# Design review: a helical minibinder against an Asgard CpXC protein

The target was a CpXC domain-containing protein from the Asgard group of archaea, and the chain used may be just one domain of it. Its binding site combined a largely hydrophobic helical surface with neighbouring strands and loops bearing polar and acidic side chains. All structures and outcomes described here were predicted computationally, and none came from an experiment.

Target sequence: MTQKAEIECNKCGHEFEAEVIDHVDLSEDKNLIRSIRSGEANHVTCPRCGAEMDLDRSIVINFEPQNRIVVFDKNAGQPDSRAALMASYNNVIEYNETLGEVGKEVDFRIVSDLDELRKLLNAYLELFG

Starting binder, 75 residues: NEEEMEEAIRKYRRVARKIRRLRREVREAIEEVEEAEGGDEEEREELELMLSALKKALRKTRNKLLAFLILLASQ

The binder's second helix made most of the starting contacts, setting Leu66, Leu69 and Ile70 against a hydrophobic patch that included target Ile69, Tyr89 and Val92. Its first helix lay beside target Tyr95, Thr98 and Leu99. A script chose the substitutions, all in the binder. Each variant was built from and compared with the best design so far, called the reference.

## The first helix and the polar rim

Glu6Gln, when compared with the reference, produced equivalent predicted binding. Both side chains, near the start of the first helix, hydrogen-bonded to target Tyr95 and rested against it, so the negative charge appeared dispensable. The substitution was not kept.

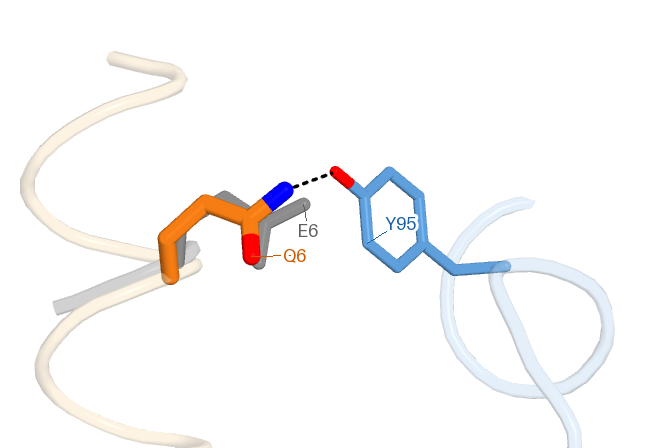
Glu6Gln beside target Tyr95, with the old side chain in gray, the new one in orange and the target in blue. Throughout, dashed lines are the polar contacts of just the one model drawn; only those that persist from model to model count as bonds in the text.

It seemed from the prediction that Glu2Asp + Tyr12Phe + Arg59Pro + Asn63Ser left affinity lower. Binder Arg59 had formed a salt bridge with target Glu64, and binder Asn63 a hydrogen bond with target Asn67. The variant could not be placed reliably. Proline, lacking a backbone amide hydrogen, may have disturbed the second helix, although its effect was not isolated.

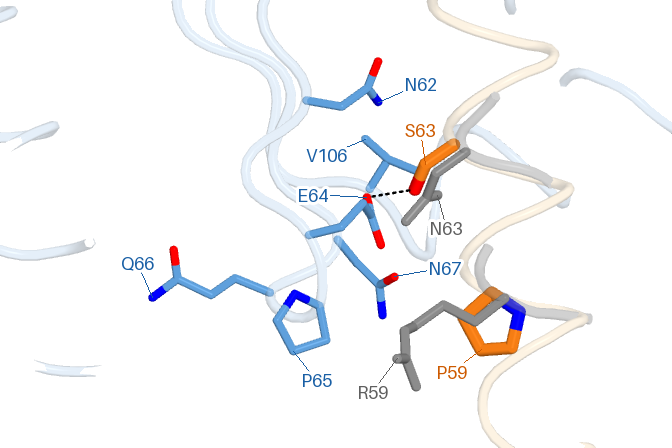
Asn63Ser and Arg59Pro near target Asn62, Glu64, Pro65 and Asn67.

## The second helix across the strands and hydrophobic patch

For the Met5Ile + Ala67Phe variant, predicted affinity relative to the reference fell. Binder Met5 had touched target Tyr95, while the small binder Ala67 had sat against His23 on a target strand. No dependable bound arrangement emerged, but a phenyl ring may have been too large for the space alanine occupied.

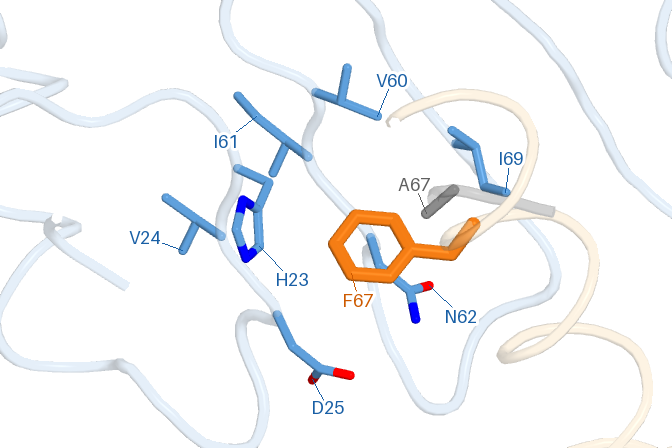
Ala67Phe among target His23, Val60, Asn62 and Ile69.

Glu2Asp + Arg59Ser + Leu65Phe + Ile70Glu was tried; binding dropped sharply, per the model. Binder Ile70 had nestled among target Ile69, Tyr89 and Phe108. Burying a carboxylate there would strip away its water without offering a countercharge. That was a plausible cause, though the accompanying substitutions and an uncertain placement left it unproven.

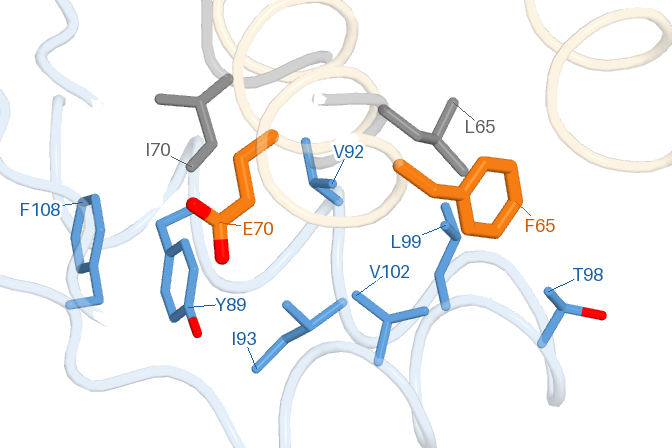
Ile70Glu and Leu65Phe, overlaid on the reference pose, with target Tyr89, Leu99 and Phe108.

Glu6Gln + Arg62Met + Leu69Ile + Gln75Leu, set against the reference, produced looser predicted binding. Binder Arg62 had hydrogen-bonded to target Asn67 and paired with target Glu105, roles that methionine could not fill. Beta-branched isoleucine may also have fitted less well than leucine against target Val92 and Leu99. The modelled complex was too uncertain to distinguish these explanations.

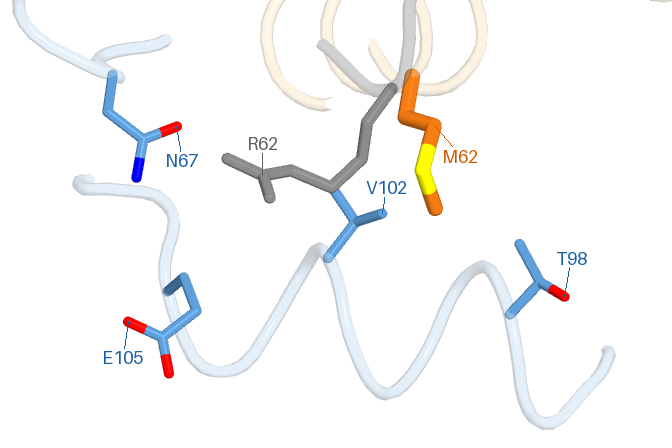
Arg62Met with target Asn67, Thr98, Val102 and Glu105.

Glu6Gln + Leu66Glu + Leu69Phe + Ser74Asn appeared to leave computed affinity far lower. Binder Leu66 had lain against target Ile69, Tyr89, Val102 and Val106, and the variant found no convincing position. A charge facing this nonpolar patch was a likely liability, perhaps compounded by the added bulk at binder position 69.

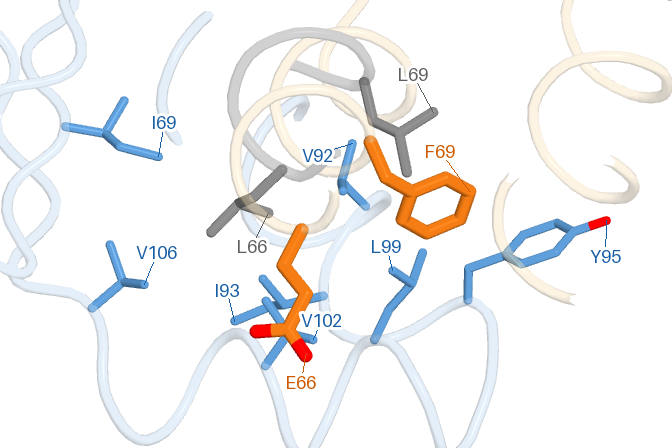
Leu66Glu and Leu69Phe, overlaid on the reference pose, with target Ile69, Val92, Leu99 and Val102.

For Glu2Ile + Arg62Val + Leu66His + Ala67Tyr, expected affinity fell steeply. The substitutions put a polar ring at the binder's hydrophobic position 66, enlarged its position 67 and removed its salt bridge to target Glu105. Any of these could have contributed, and there was no trustworthy complex to inspect.

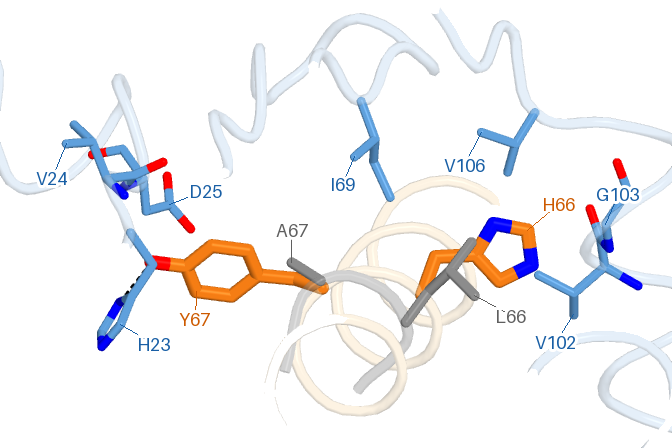
Leu66His and Ala67Tyr near target His23, Ile69, Val102 and Val106.

Ala67Asp + Ile70Val was tried next; modelled binding dropped a long way. Aspartate brought a charge to the close contact with target His23, and valine offered less surface to target Tyr89 and its neighbours. With the variant's placement unresolved, both remained possible causes. The starting design was still the reference.

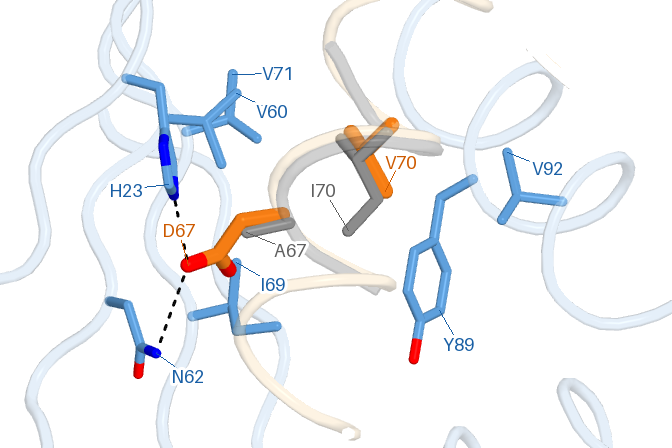
Ile70Val and Ala67Asp with target His23, Asn62, Ile69 and Tyr89.

Lys64Trp + Leu65Gly + Ala67Ser, when compared with the reference, produced tighter predicted binding. Binder position 64 traded a salt bridge with target Glu28 for packing against target His23 and Asp25. Binder Ser67 hydrogen-bonded to target His23 and Asn62, suggesting that a small, neutral hydroxyl suited this spot. Binder Phe68 also engaged target His23, and binder Lys60 reached target Ser27.

These gains apparently outweighed the lost contacts of binder position 65 with target Leu99, and of binder Met5 and Glu6 with target Tyr95. No substitution could be credited alone, and all three were carried forward.

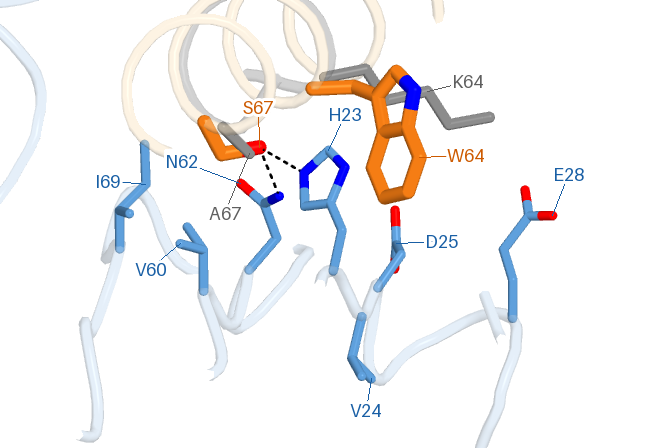
Ala67Ser and Lys64Trp beside target His23, Asp25, Glu28 and Asn62.

## The edges of the interface

It seemed that Ser74Met left predicted affinity where it was. Near the binder's C terminus, serine had only grazed target Leu85 and Ser88, whereas methionine lay against target Val60, Val71 and Leu85. Binder Phe68 lost its backbone hydrogen bond to target His23, but other polar contacts formed, so the contacts did not explain the lack of gain. Serine was retained.

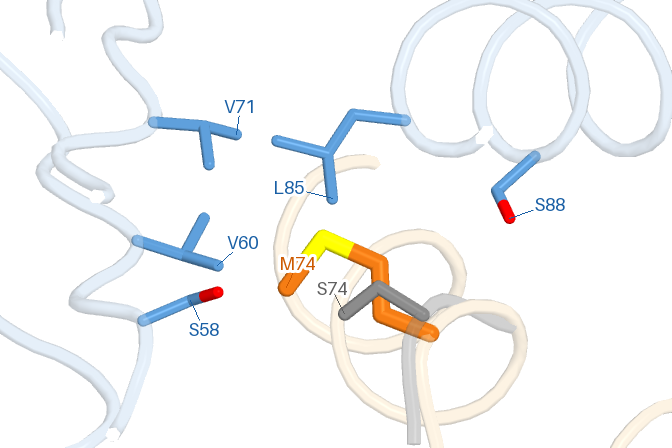
Ser74Met with target Val60, Val71, Leu85 and Ser88.

For the Glu6Leu + Arg59Thr variant, predicted affinity rose. Binder Leu6 leaned on target Tyr95, which glutamate had scarcely reached in the reference. Threonine gave up arginine's salt bridge with target Glu64 and its hydrogen bond to the backbone of target Pro65, while binder Asn63 settled against target Glu64. The arginine's contacts thus seemed expendable, though either substitution could have supplied the gain. This variant became the reference.

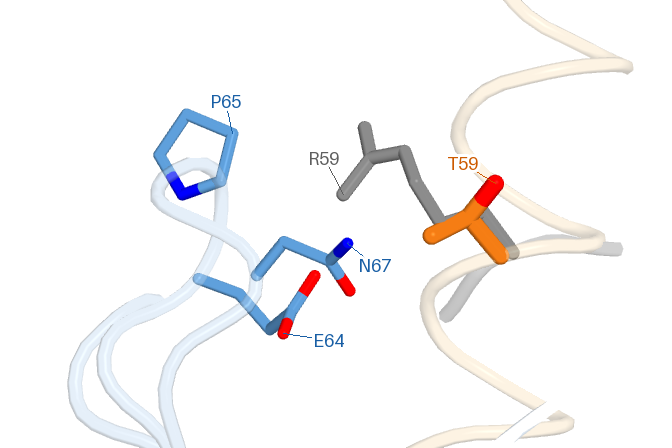
Arg59Thr beside target Glu64, Pro65 and Asn67.

## The centre of the interface

Glu2Lys + Asn63Ser + Leu66Gly + Ala73Ser was tried; binding dropped greatly, per the model. The binder adopted a different pose, in which none of the new residues held a lasting target contact. Gone were the hydrogen bonds from binder Asn63 to target Glu64 and Asn67, the packing of binder Leu66, and the contact of binder Ala73 with target Ser88. Removing hydrophobic and polar anchors together probably dislodged the helix, and the variant was set aside.

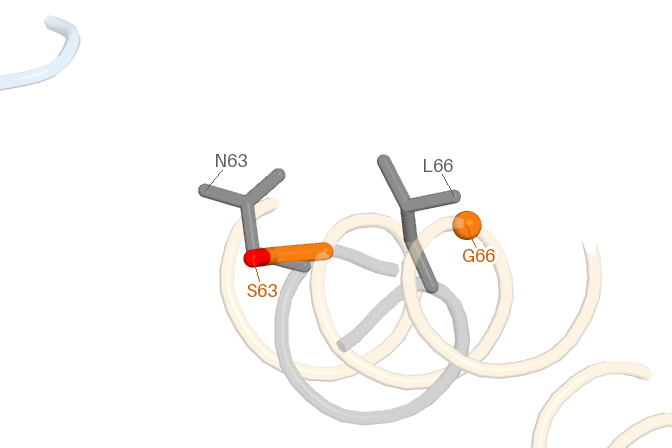
Leu66Gly and Asn63Ser, with the reference binder overlaid on the variant's pose and no target residues drawn.

Leu6Glu + Arg24Lys + Glu45Arg + Leu66Phe, compared with the reference, produced tighter computed binding. In the reference, binder Leu66 had touched target Ile69, Val102 and Val106. Phenylalanine kept those contacts and extended to target Tyr89, Val92, Ile93, Leu99 and Gly103. The restored binder Glu6 hydrogen-bonded to target Tyr95, while binder positions 24 and 45 made no persistent contact. Fuller occupation of the hydrophobic patch was the likeliest explanation, although it was not tested alone. The whole set was kept.

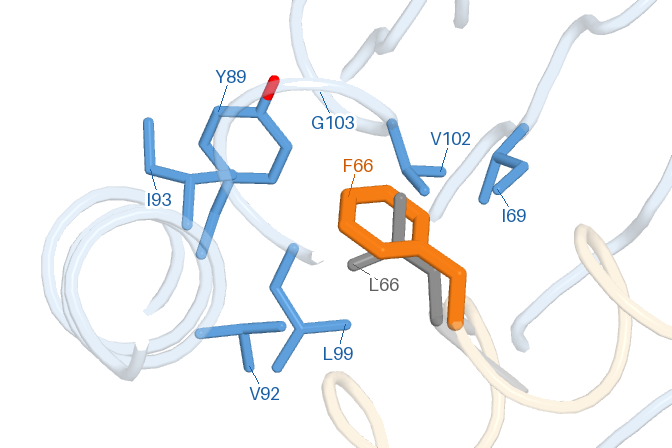
Leu66Phe among target Ile69, Tyr89, Val92, Ile93, Leu99 and Val102.

## The first helix against the target's helical surface

Met5Leu appeared to leave predicted affinity higher. Methionine had rested on target Tyr95, yet leucine only brushed target Asn91. Elsewhere, binder Ile9 and Tyr12 gained packing against target Leu99 and binder Arg23 formed a salt bridge with target Glu105, while binder Glu6 lost its hydrogen bond. The benefit belonged to this single substitution but seemed indirect, perhaps arising from a small resettling of the first helix. It was carried forward.

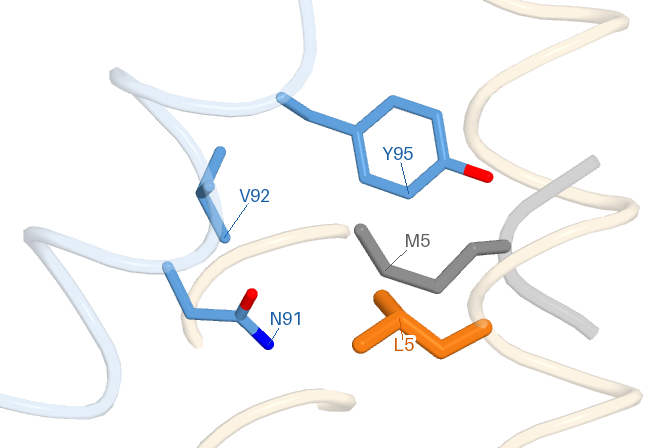
Met5Leu beside target Asn91, Val92 and Tyr95.

For Tyr12Phe + Arg20Lys + Glu41Ser + Glu48Leu, modelled affinity relative to the reference rose. Binder Phe12 kept tyrosine's contact with target Leu99 and added target Val102, nonpolar neighbours that may have preferred a ring without a hydroxyl. Binder Lys20 preserved the salt bridge to target Glu101, and binder positions 41 and 48 stayed off the interface. Some contacts lapsed, including the hydrogen bond from binder Arg62 to target Asn67. The contributions could not be separated, and all four substitutions entered the reference.

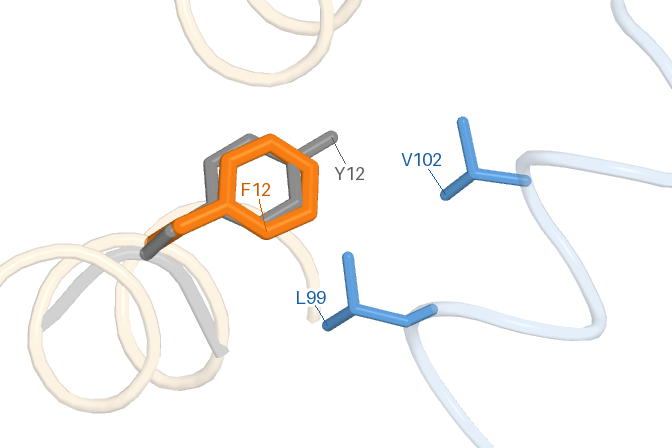
Tyr12Phe with target Leu99 and Val102.

## The strand-facing side of the second helix

Trp64Ser + Ser67Ala + Ile70Leu + Leu71Ser was tried; binding dropped, according to the model. Binder Trp64 had covered target Met1, His23, Val24 and Asp25, whereas serine merely skimmed target Asn62. Alanine at binder position 67 could not keep the hydrogen bonds to target His23 and Asn62. Binder Leu70 and Ser71 retained their predecessors' partners, which pointed to positions 64 and 67 as the likelier causes. The reference stood.

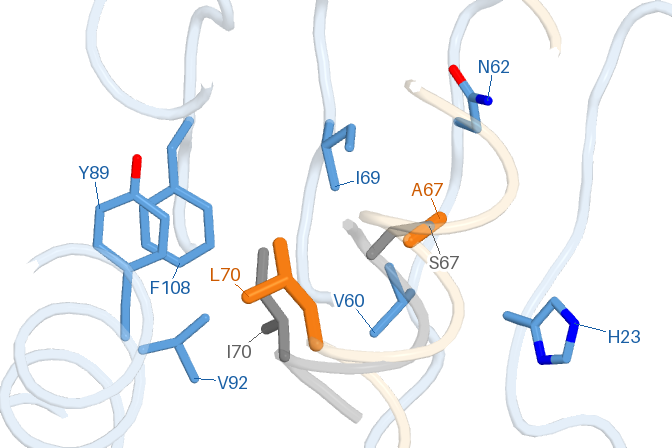
Ile70Leu and Ser67Ala with target His23, Asn62, Ile69, Tyr89 and Phe108.

## The whole interface

The best design came from the Tyr12Phe + Arg20Lys + Glu41Ser + Glu48Leu variant and was predicted to bind far better than the start, in a confidently modelled complex. It also carried Met5Leu + Arg24Lys + Glu45Arg + Arg59Thr + Lys64Trp + Leu65Gly + Leu66Phe + Ala67Ser.

Final binder: NEEELEEAIRKFRRVARKIKRLRKEVREAIEEVEEAEGGDSEERRELLLMLSALKKALTKTRNWGFSFLILLASQ

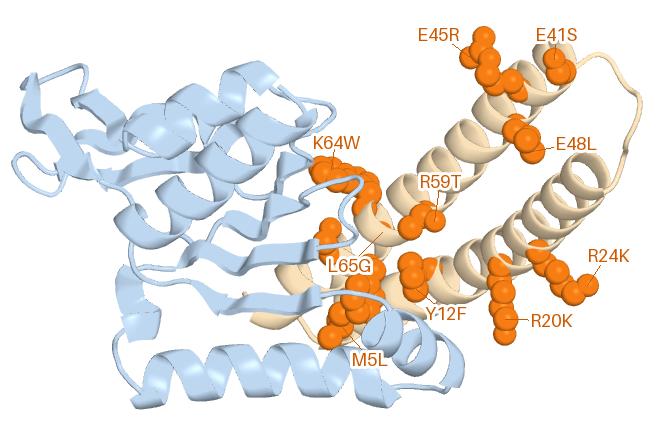
The final complex, with the target in pale blue, the binder in pale orange and side chains that differ from the start as orange spheres.

The predictions favored a hydrophobic centre on the binder, with phenylalanine at position 66 and an aliphatic residue such as isoleucine at 70, facing target Ile69 and Tyr89. Around target His23, they favored a broad aromatic at binder position 64 together with a small, neutral hydrogen-bonding residue at 67. On the binder's first helix, leucine was preferred to methionine at 5, and nonpolar residues at 9 and 12 covered target Leu99. At the rim, the best design kept binder Asn63 for hydrogen bonding and set basic residues at binder positions 20, 23, 60 and 62 opposite target glutamates.

The predictions disfavored variants with a charged, polar or absent side chain at binder position 66, glutamate at 70, a large or acidic residue at 67, proline at 59, or replacements for Arg62 or Asn63. Each of those changes came with others, so they were best read as risks to avoid, with their individual costs unknown.